The target is a bacterial stress-response A/B barrel domain-containing protein: MRTLFHPLAATIWKNINRFVTNWKVFMPIRHLVLLRFKDAATAEQRQHLEQEFSALQSKISAVQSLEWGTNNSPEGLAKGFTHCFNLTFADEAARARYLPHPAHLAFVDILKPALDDVLVLDYAV

The starting binder is a nanobody (VHH): QLQLVESGGGLVQAGGSMRLSCAASRNIGNLVAGWHRQAPGKQRELVAKIFSDTATYADSVKGRFTISRDNTKNTVYLQMNSLKVEDTAVYYCAASFALGLYSYWGQGTQVTVSS

Here is the predicted structure of the unmutated complex.
Amino acid sequence: MRTLFHPLAATIWKNINRFVTNWKVFMPIRHLVLLRFKDAATAEQRQHLEQEFSALQSKISAVQSLEWGTNNSPEGLAKGFTHCFNLTFADEAARARYLPHPAHLAFVDILKPALDDVLVLDYAV
Amino acid sequence: QLQLVESGGGLVQAGGSMRLSCAASRNIGNLVAGWHRQAPGKQRELVAKIFSDTATYADSVKGRFTISRDNTKNTVYLQMNSLKVEDTAVYYCAASFALGLYSYWGQGTQVTVSS
């Protein structure tokens, strides 16, 4: 008694494997930056930095999207972090163009003196 | 930990050239590496930094200084051309993550430009 191998199953298997082997190359990257400002950082300084961080999207083509906000969680678990910036890159190569980009490095130079701490998490979507 | 050791400083005449080297104790390709300088009585200032293929320079040194790195030797260089007396300072190698608040520093090397 011979079992028939269904030709559709082989086609599906080939398509699944091709899709799986390409995942690493094209997986979007979420880049989350949480900021805790020094007490000495004034509201005007914080507002300026918000504007300059948001402007990176127009200055750096690798930034696919950028959104941000200030903490409004009622649970009291923010540990003094007040701001979250959420960037999306199309893939790891786009992130690799963003991180050393001159506009990003210039922004980091004005950001870091105002910070008490920073937390960064990246993940693939 | 990371250790940074500068070398190549010394005395040079104005208009001359000098190359500084910074040897790192491990690979620093994922860090922003840079050179800072401090002249007598002045605050330490950024001279140049490099991350991946991107270099940036202070306005006072643009066109005269070049930062580069050799990742196979864990070494960062500062080529200084057309030196001026005002370039006289202690030069420090530094490295940090781009958003990192802590920097690793070398001990410094003296550069003296005589007229």

The site spans a largely helical stretch of the target from L99 to K112, the adjoining L115, and strand residues including V33 and D116 to V118. The nanobody's CDR2 meets the helical stretch, while CDR3 reaches toward the strands. Numbering runs sequentially along each chain, without an antibody scheme.

Every verdict on binding, like every structure here, is predicted rather than measured. Each variant mutates the parent, the best binder so far.

## Variant 1

Q: What does F97I, in CDR3, do?

A: Predicted binding is sharply reduced. Binder F97 only grazes target K112, yet with isoleucine no reliable complex is modelled. That faint contact cannot explain the loss; perhaps the aromatic ring supports the loop's shape.

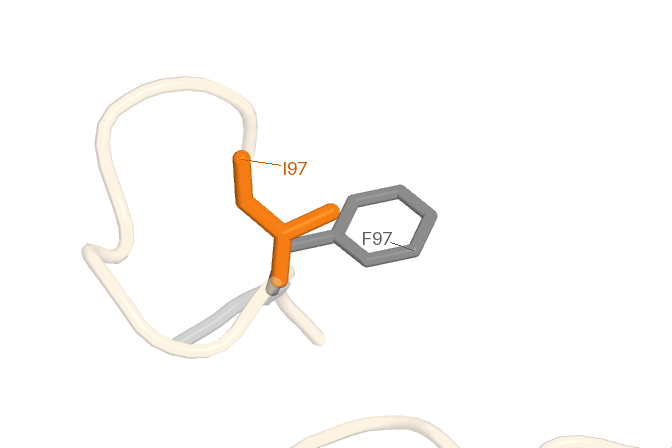
F97I in close-up, with the old side chain gray and the new one orange; target residues, where drawn, are blue. In every panel, a dashed line is a polar contact in that particular model; the discussion ignores those that don't recur across predictions.

## Variant 2

Q: How does S52L+G100A, enlarging residues in CDR2 and CDR3, fare?

A: It ranks far worse and has no dependable pose. In the parent, S52 rests on target P100, and the G100 backbone hydrogen-bonds to target K112. Added bulk could disturb either contact.

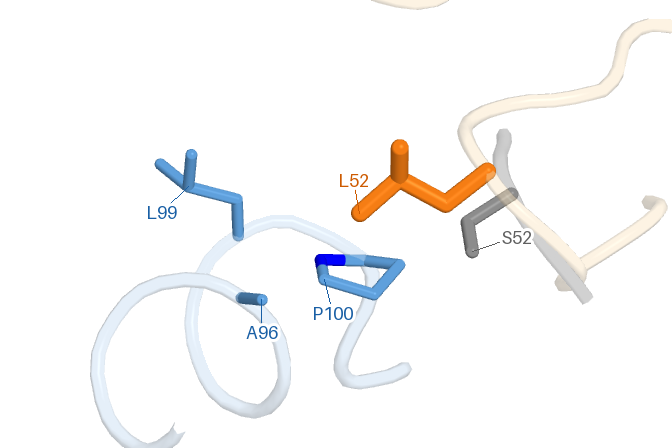
S52L with target A96, L99 and P100.

## Variant 3

Q: What comes of adding positive charge to CDR2 with T56K?

A: Predicted binding improves, and T56K is kept. The threonine has no steady partner, whereas the longer lysine forms a salt bridge with target D109. That acid already pairs with binder K49, and the extra pairing probably explains the gain.

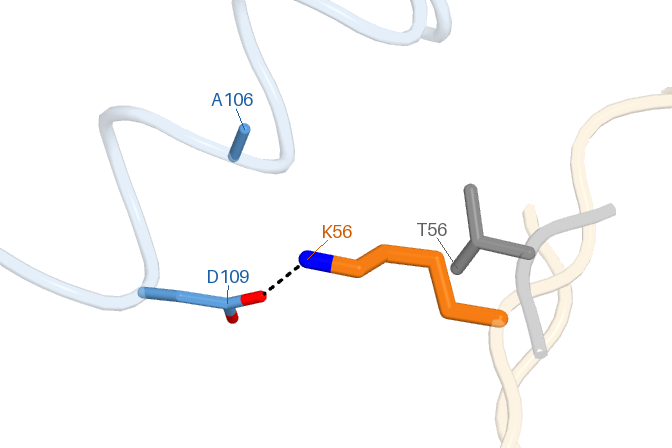
T56K with target A106 and D109.

## Variant 4

Q: How does CDR3 take an aromatic ring through L101F?

A: The variant ranks far worse. Binder L101 lies against target K112, L115, D117 and V118. Phenylalanine keeps L115 and D117 and gains D116, but loses K112 and V118, suggesting that the flat ring fits less well than branched leucine.

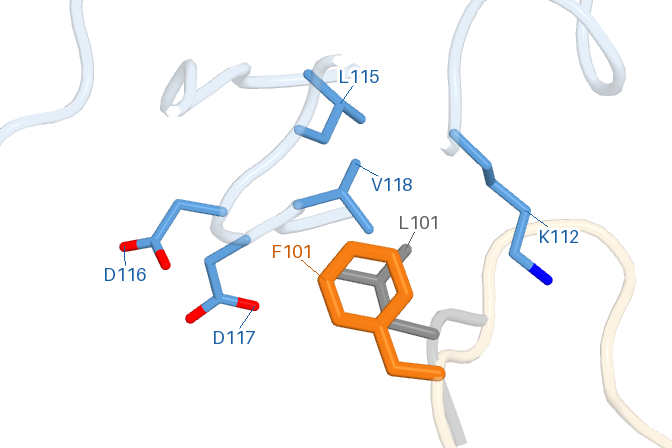
L101F with target K112 and L115 to V118.

## Variant 5

Q: What happens when S52G removes a CDR2 side chain?

A: It ranks better and becomes the parent. Glycine only brushes target P100, where serine packed, and binder L101 loses touch with target V118. Lost contacts do not explain a gain, but glycine may let the loop turn more comfortably.

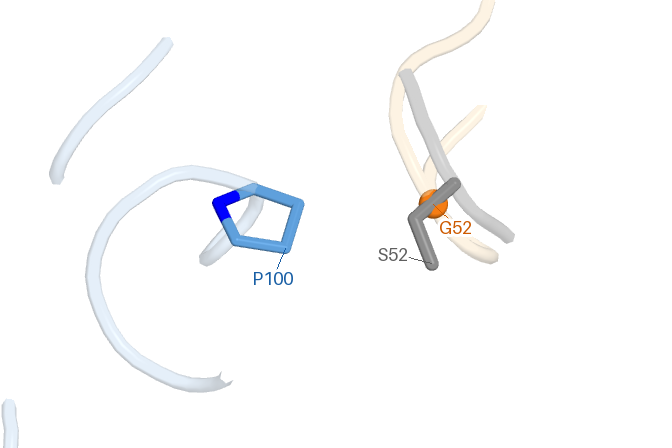
S52G with target P100.

## Variant 6

Q: Where does V32I+A98R, in CDR1 and CDR3, rank?

A: Far worse than the parent, with no trustworthy placement. Beforehand, binder V32 skims target L105 and the A98 backbone hydrogen-bonds to target K112. A bulky, positive arginine near that lysine is a plausible culprit, though V32I may contribute.

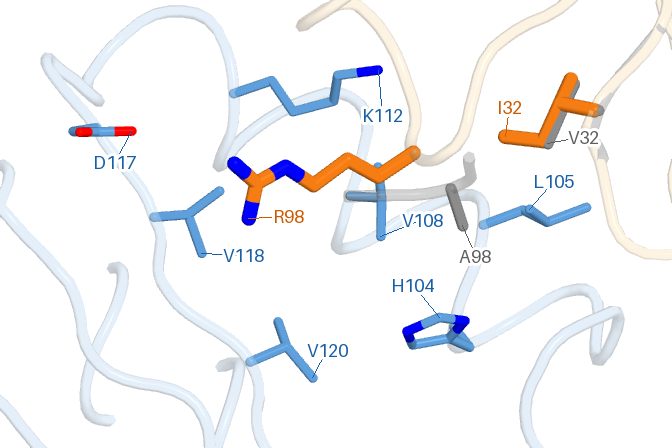
V32I+A98R overlaid on the parent's pose, with target residues including L105, V108 and K112.

## Variant 7

Q: What does a branched side chain do in CDR2 with G52V?

A: Predicted binding is reduced, so glycine stays. Valine restores packing against target P100, but that contact need not be a net benefit. Glycine outranks both serine and valine, suggesting that room or backbone freedom matters more here.

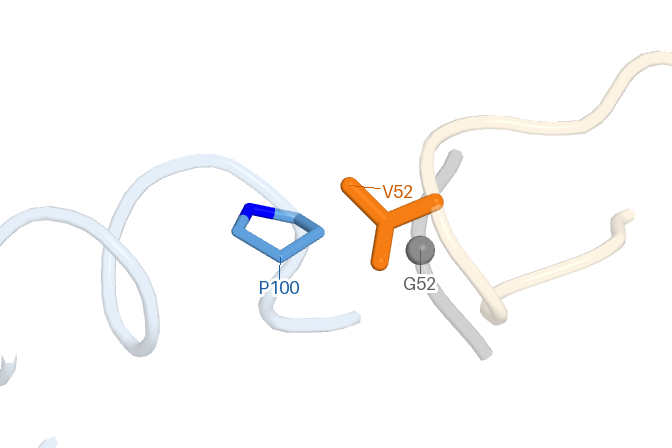
G52V with target P100.

## Variant 8

Q: How does A55T, further along CDR2, compare?

A: It ranks better and is carried forward. Neither alanine nor threonine touches the target steadily, so the contacts leave this gain unexplained.

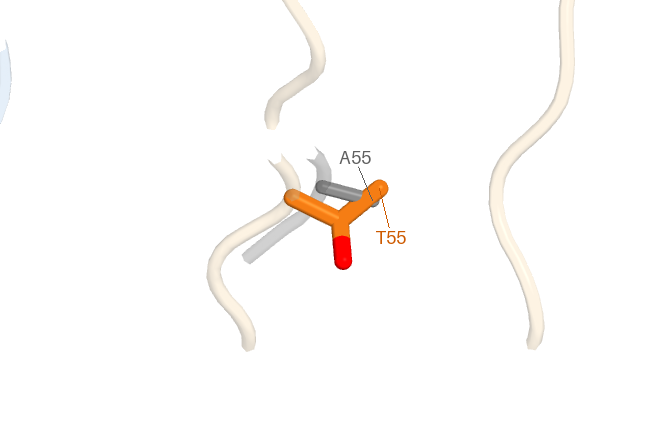
A55T in close-up.

## Variant 9

Q: What follows when F51R+K56D rearranges the charges of CDR2?

A: Predicted binding is greatly reduced, and no convincing complex emerges. The parent's F51 sits against target L99, P100 and L105, while its K56 pairs with target D109. The variant puts charge on a hydrophobic patch and an acid beside an acid; either could be costly.

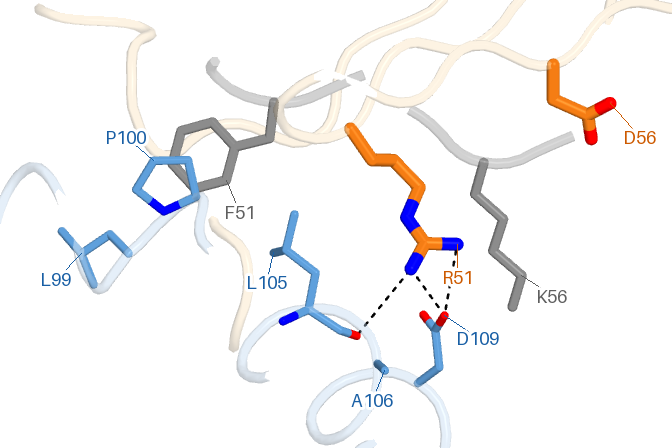
F51R+K56D with target L99, P100, L105, A106 and D109.

## Variant 10

Q: And F51L, which keeps that position hydrophobic?

A: It ranks worse. Leucine still meets target P100 and L105 but no longer reaches target L99. The larger ring seems to cover this patch more fully.

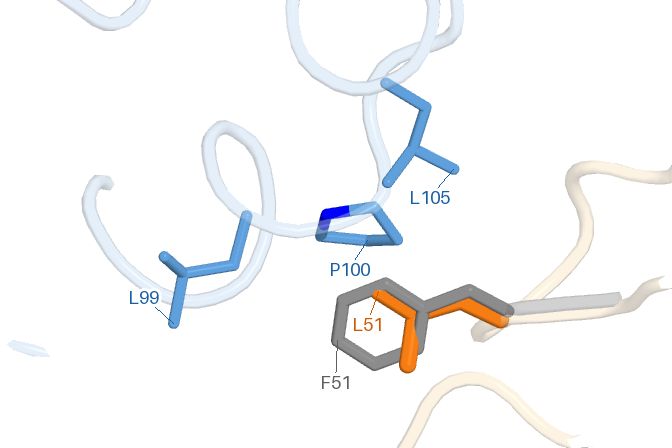
F51L with target L99, P100 and L105.

## Variant 11

Q: What about F51Q+A98Q, placing glutamine in CDR2 and CDR3?

A: Predicted binding is much reduced, leaving the pose uncertain. A polar amide is probably a poor substitute for the ring on target L99, P100 and L105. Extra bulk at binder position 98 might also upset its backbone hydrogen bond to target K112.

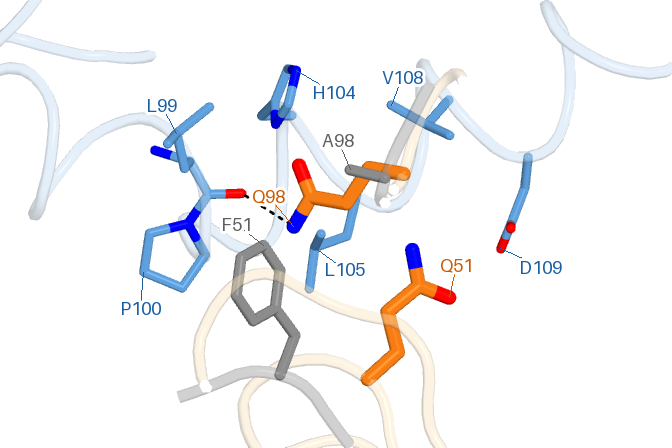
F51Q+A98Q with target residues including L99, P100, L105 and V108.

## Variant 12

Q: What is the effect of G100S in CDR3?

A: Predicted binding is essentially unchanged, and the parent keeps glycine. Serine preserves the hydrogen bond to target K112. Because that bond uses the binder's backbone, a small side chain can apparently be added without disturbing it.

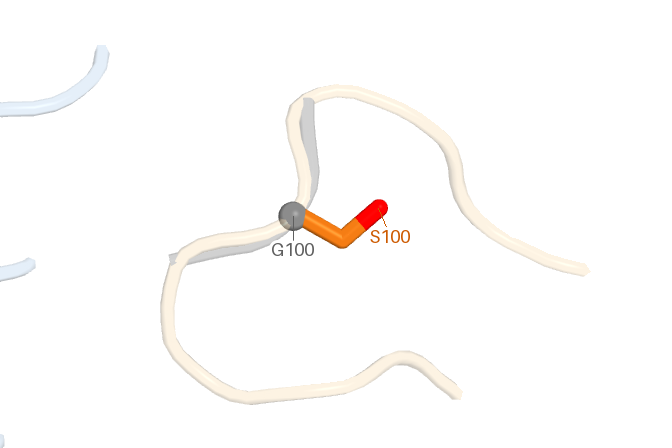
G100S in close-up.

## Variant 13

Q: How does K49M+L99D, removing a CDR2 charge and adding one to CDR3, turn out?

A: It ranks far worse and cannot be placed reliably. Methionine cannot reproduce the salt bridge from binder K49 to target D109, and aspartate puts charge where binder L99 nestles against target V33 and V108. Their separate costs are unknown.

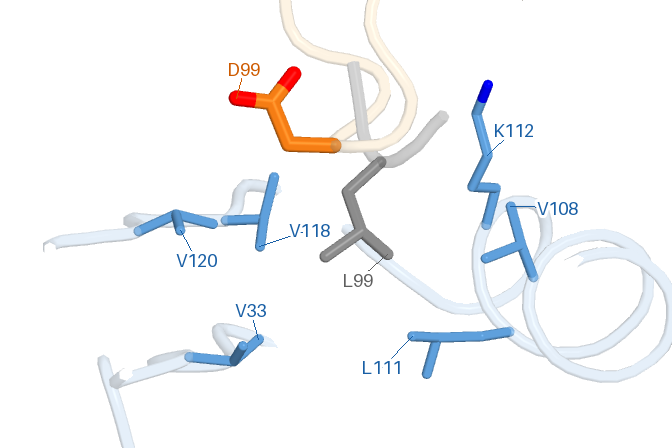
L99D overlaid on the parent's pose, with target residues including V33, V108 and L111.

## Variant 14

Q: What does L31M+F97Y do in CDR1 and CDR3?

A: Predicted binding is improved, and both mutations join the parent. Binder position 31 still has no stable target contact, and Y97 grazes target K112 as phenylalanine did. The contacts offer no explanation, and neither mutation can be credited alone.

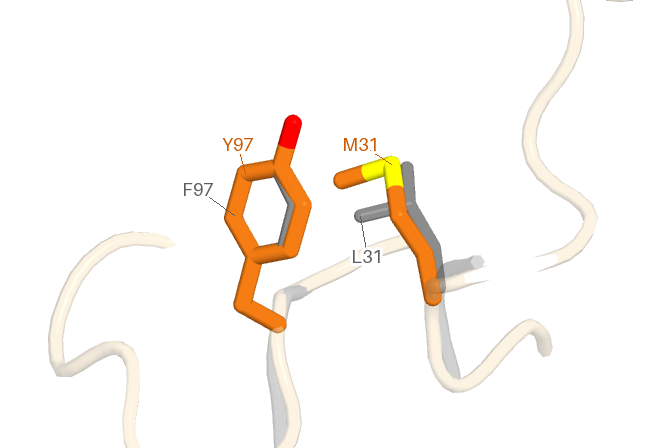
L31M+F97Y in close-up.

## Variant 15

Q: What changes when D53E lengthens an acidic side chain in CDR2?

A: The variant ranks about level with the parent, so aspartate stays. Neither acid engages the target consistently, which fits the neutral result.

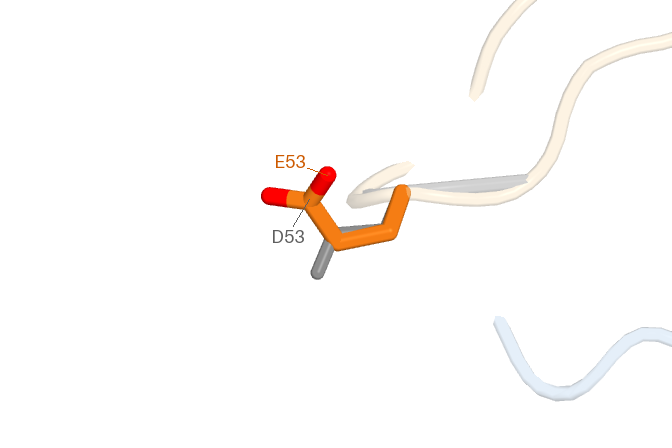
D53E in close-up.

## Variant 16

Q: How does L99E, in CDR3, fare on its own?

A: Predicted binding is severely reduced, with no credible pose. Binder L99 contacts target V33 and V108, and glutamate probably pays heavily to shed water against these hydrophobic residues. This suggests that L99D could also be harmful by itself.

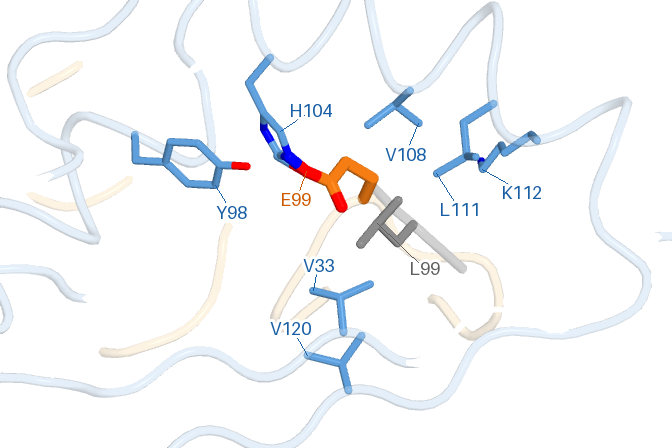
L99E with target residues including V33, V108, L111 and V120.

## What the target wants

The best design is variant 14, which carries L31M+S52G+A55T+T56K+F97Y. It ranks far better than the start and has a confidently predicted interface.

Its sequence is: QLQLVESGGGLVQAGGSMRLSCAASRNIGNMVAGWHRQAPGKQRELVAKIFGDTTKYADSVKGRFTISRDNTKNTVYLQMNSLKVEDTAVYYCAASYALGLYSYWGQGTQVTVSS

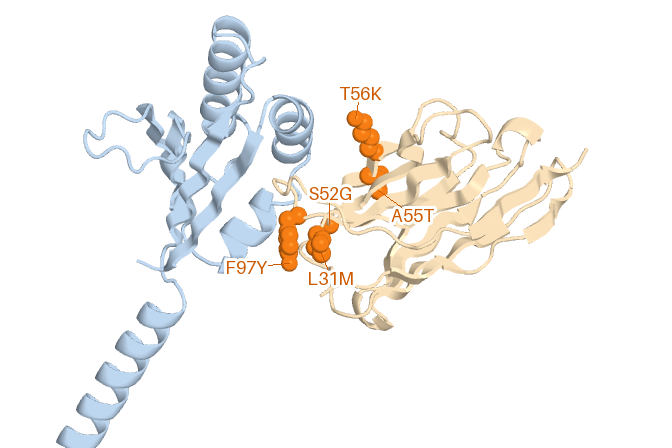
The final complex, with the target pale blue, the binder pale orange and side chains that differ from the start as orange spheres.

The predictions favor hydrophobic contacts flanked by polar ones. In CDR2, aromatic F51 covers target L99, P100 and L105, while K49 and K56 supply positive charge to target D109. Binder T54, never varied, hydrogen-bonds to the backbone of target P100 and touches target P102 and L105. Glycine is preferred at binder position 52.

In CDR3, the favored designs keep L99 against target V33 and V108, and L101 against target K112, L115 and D117. Small residues hydrogen-bond through their backbones to target K112: alanine at 98, and glycine or serine at 100. Threonine at binder position 55 and an aromatic ring at 97 are also favored, despite little or no target contact.

On the binder, the predictions argue against an acid at 99, phenylalanine at 101, isoleucine at 97, leucine at 51 and valine at 52. Polar residues at 51, long side chains at 98 and replacement of either lysine also look unfavorable, though that evidence comes mainly from paired mutations.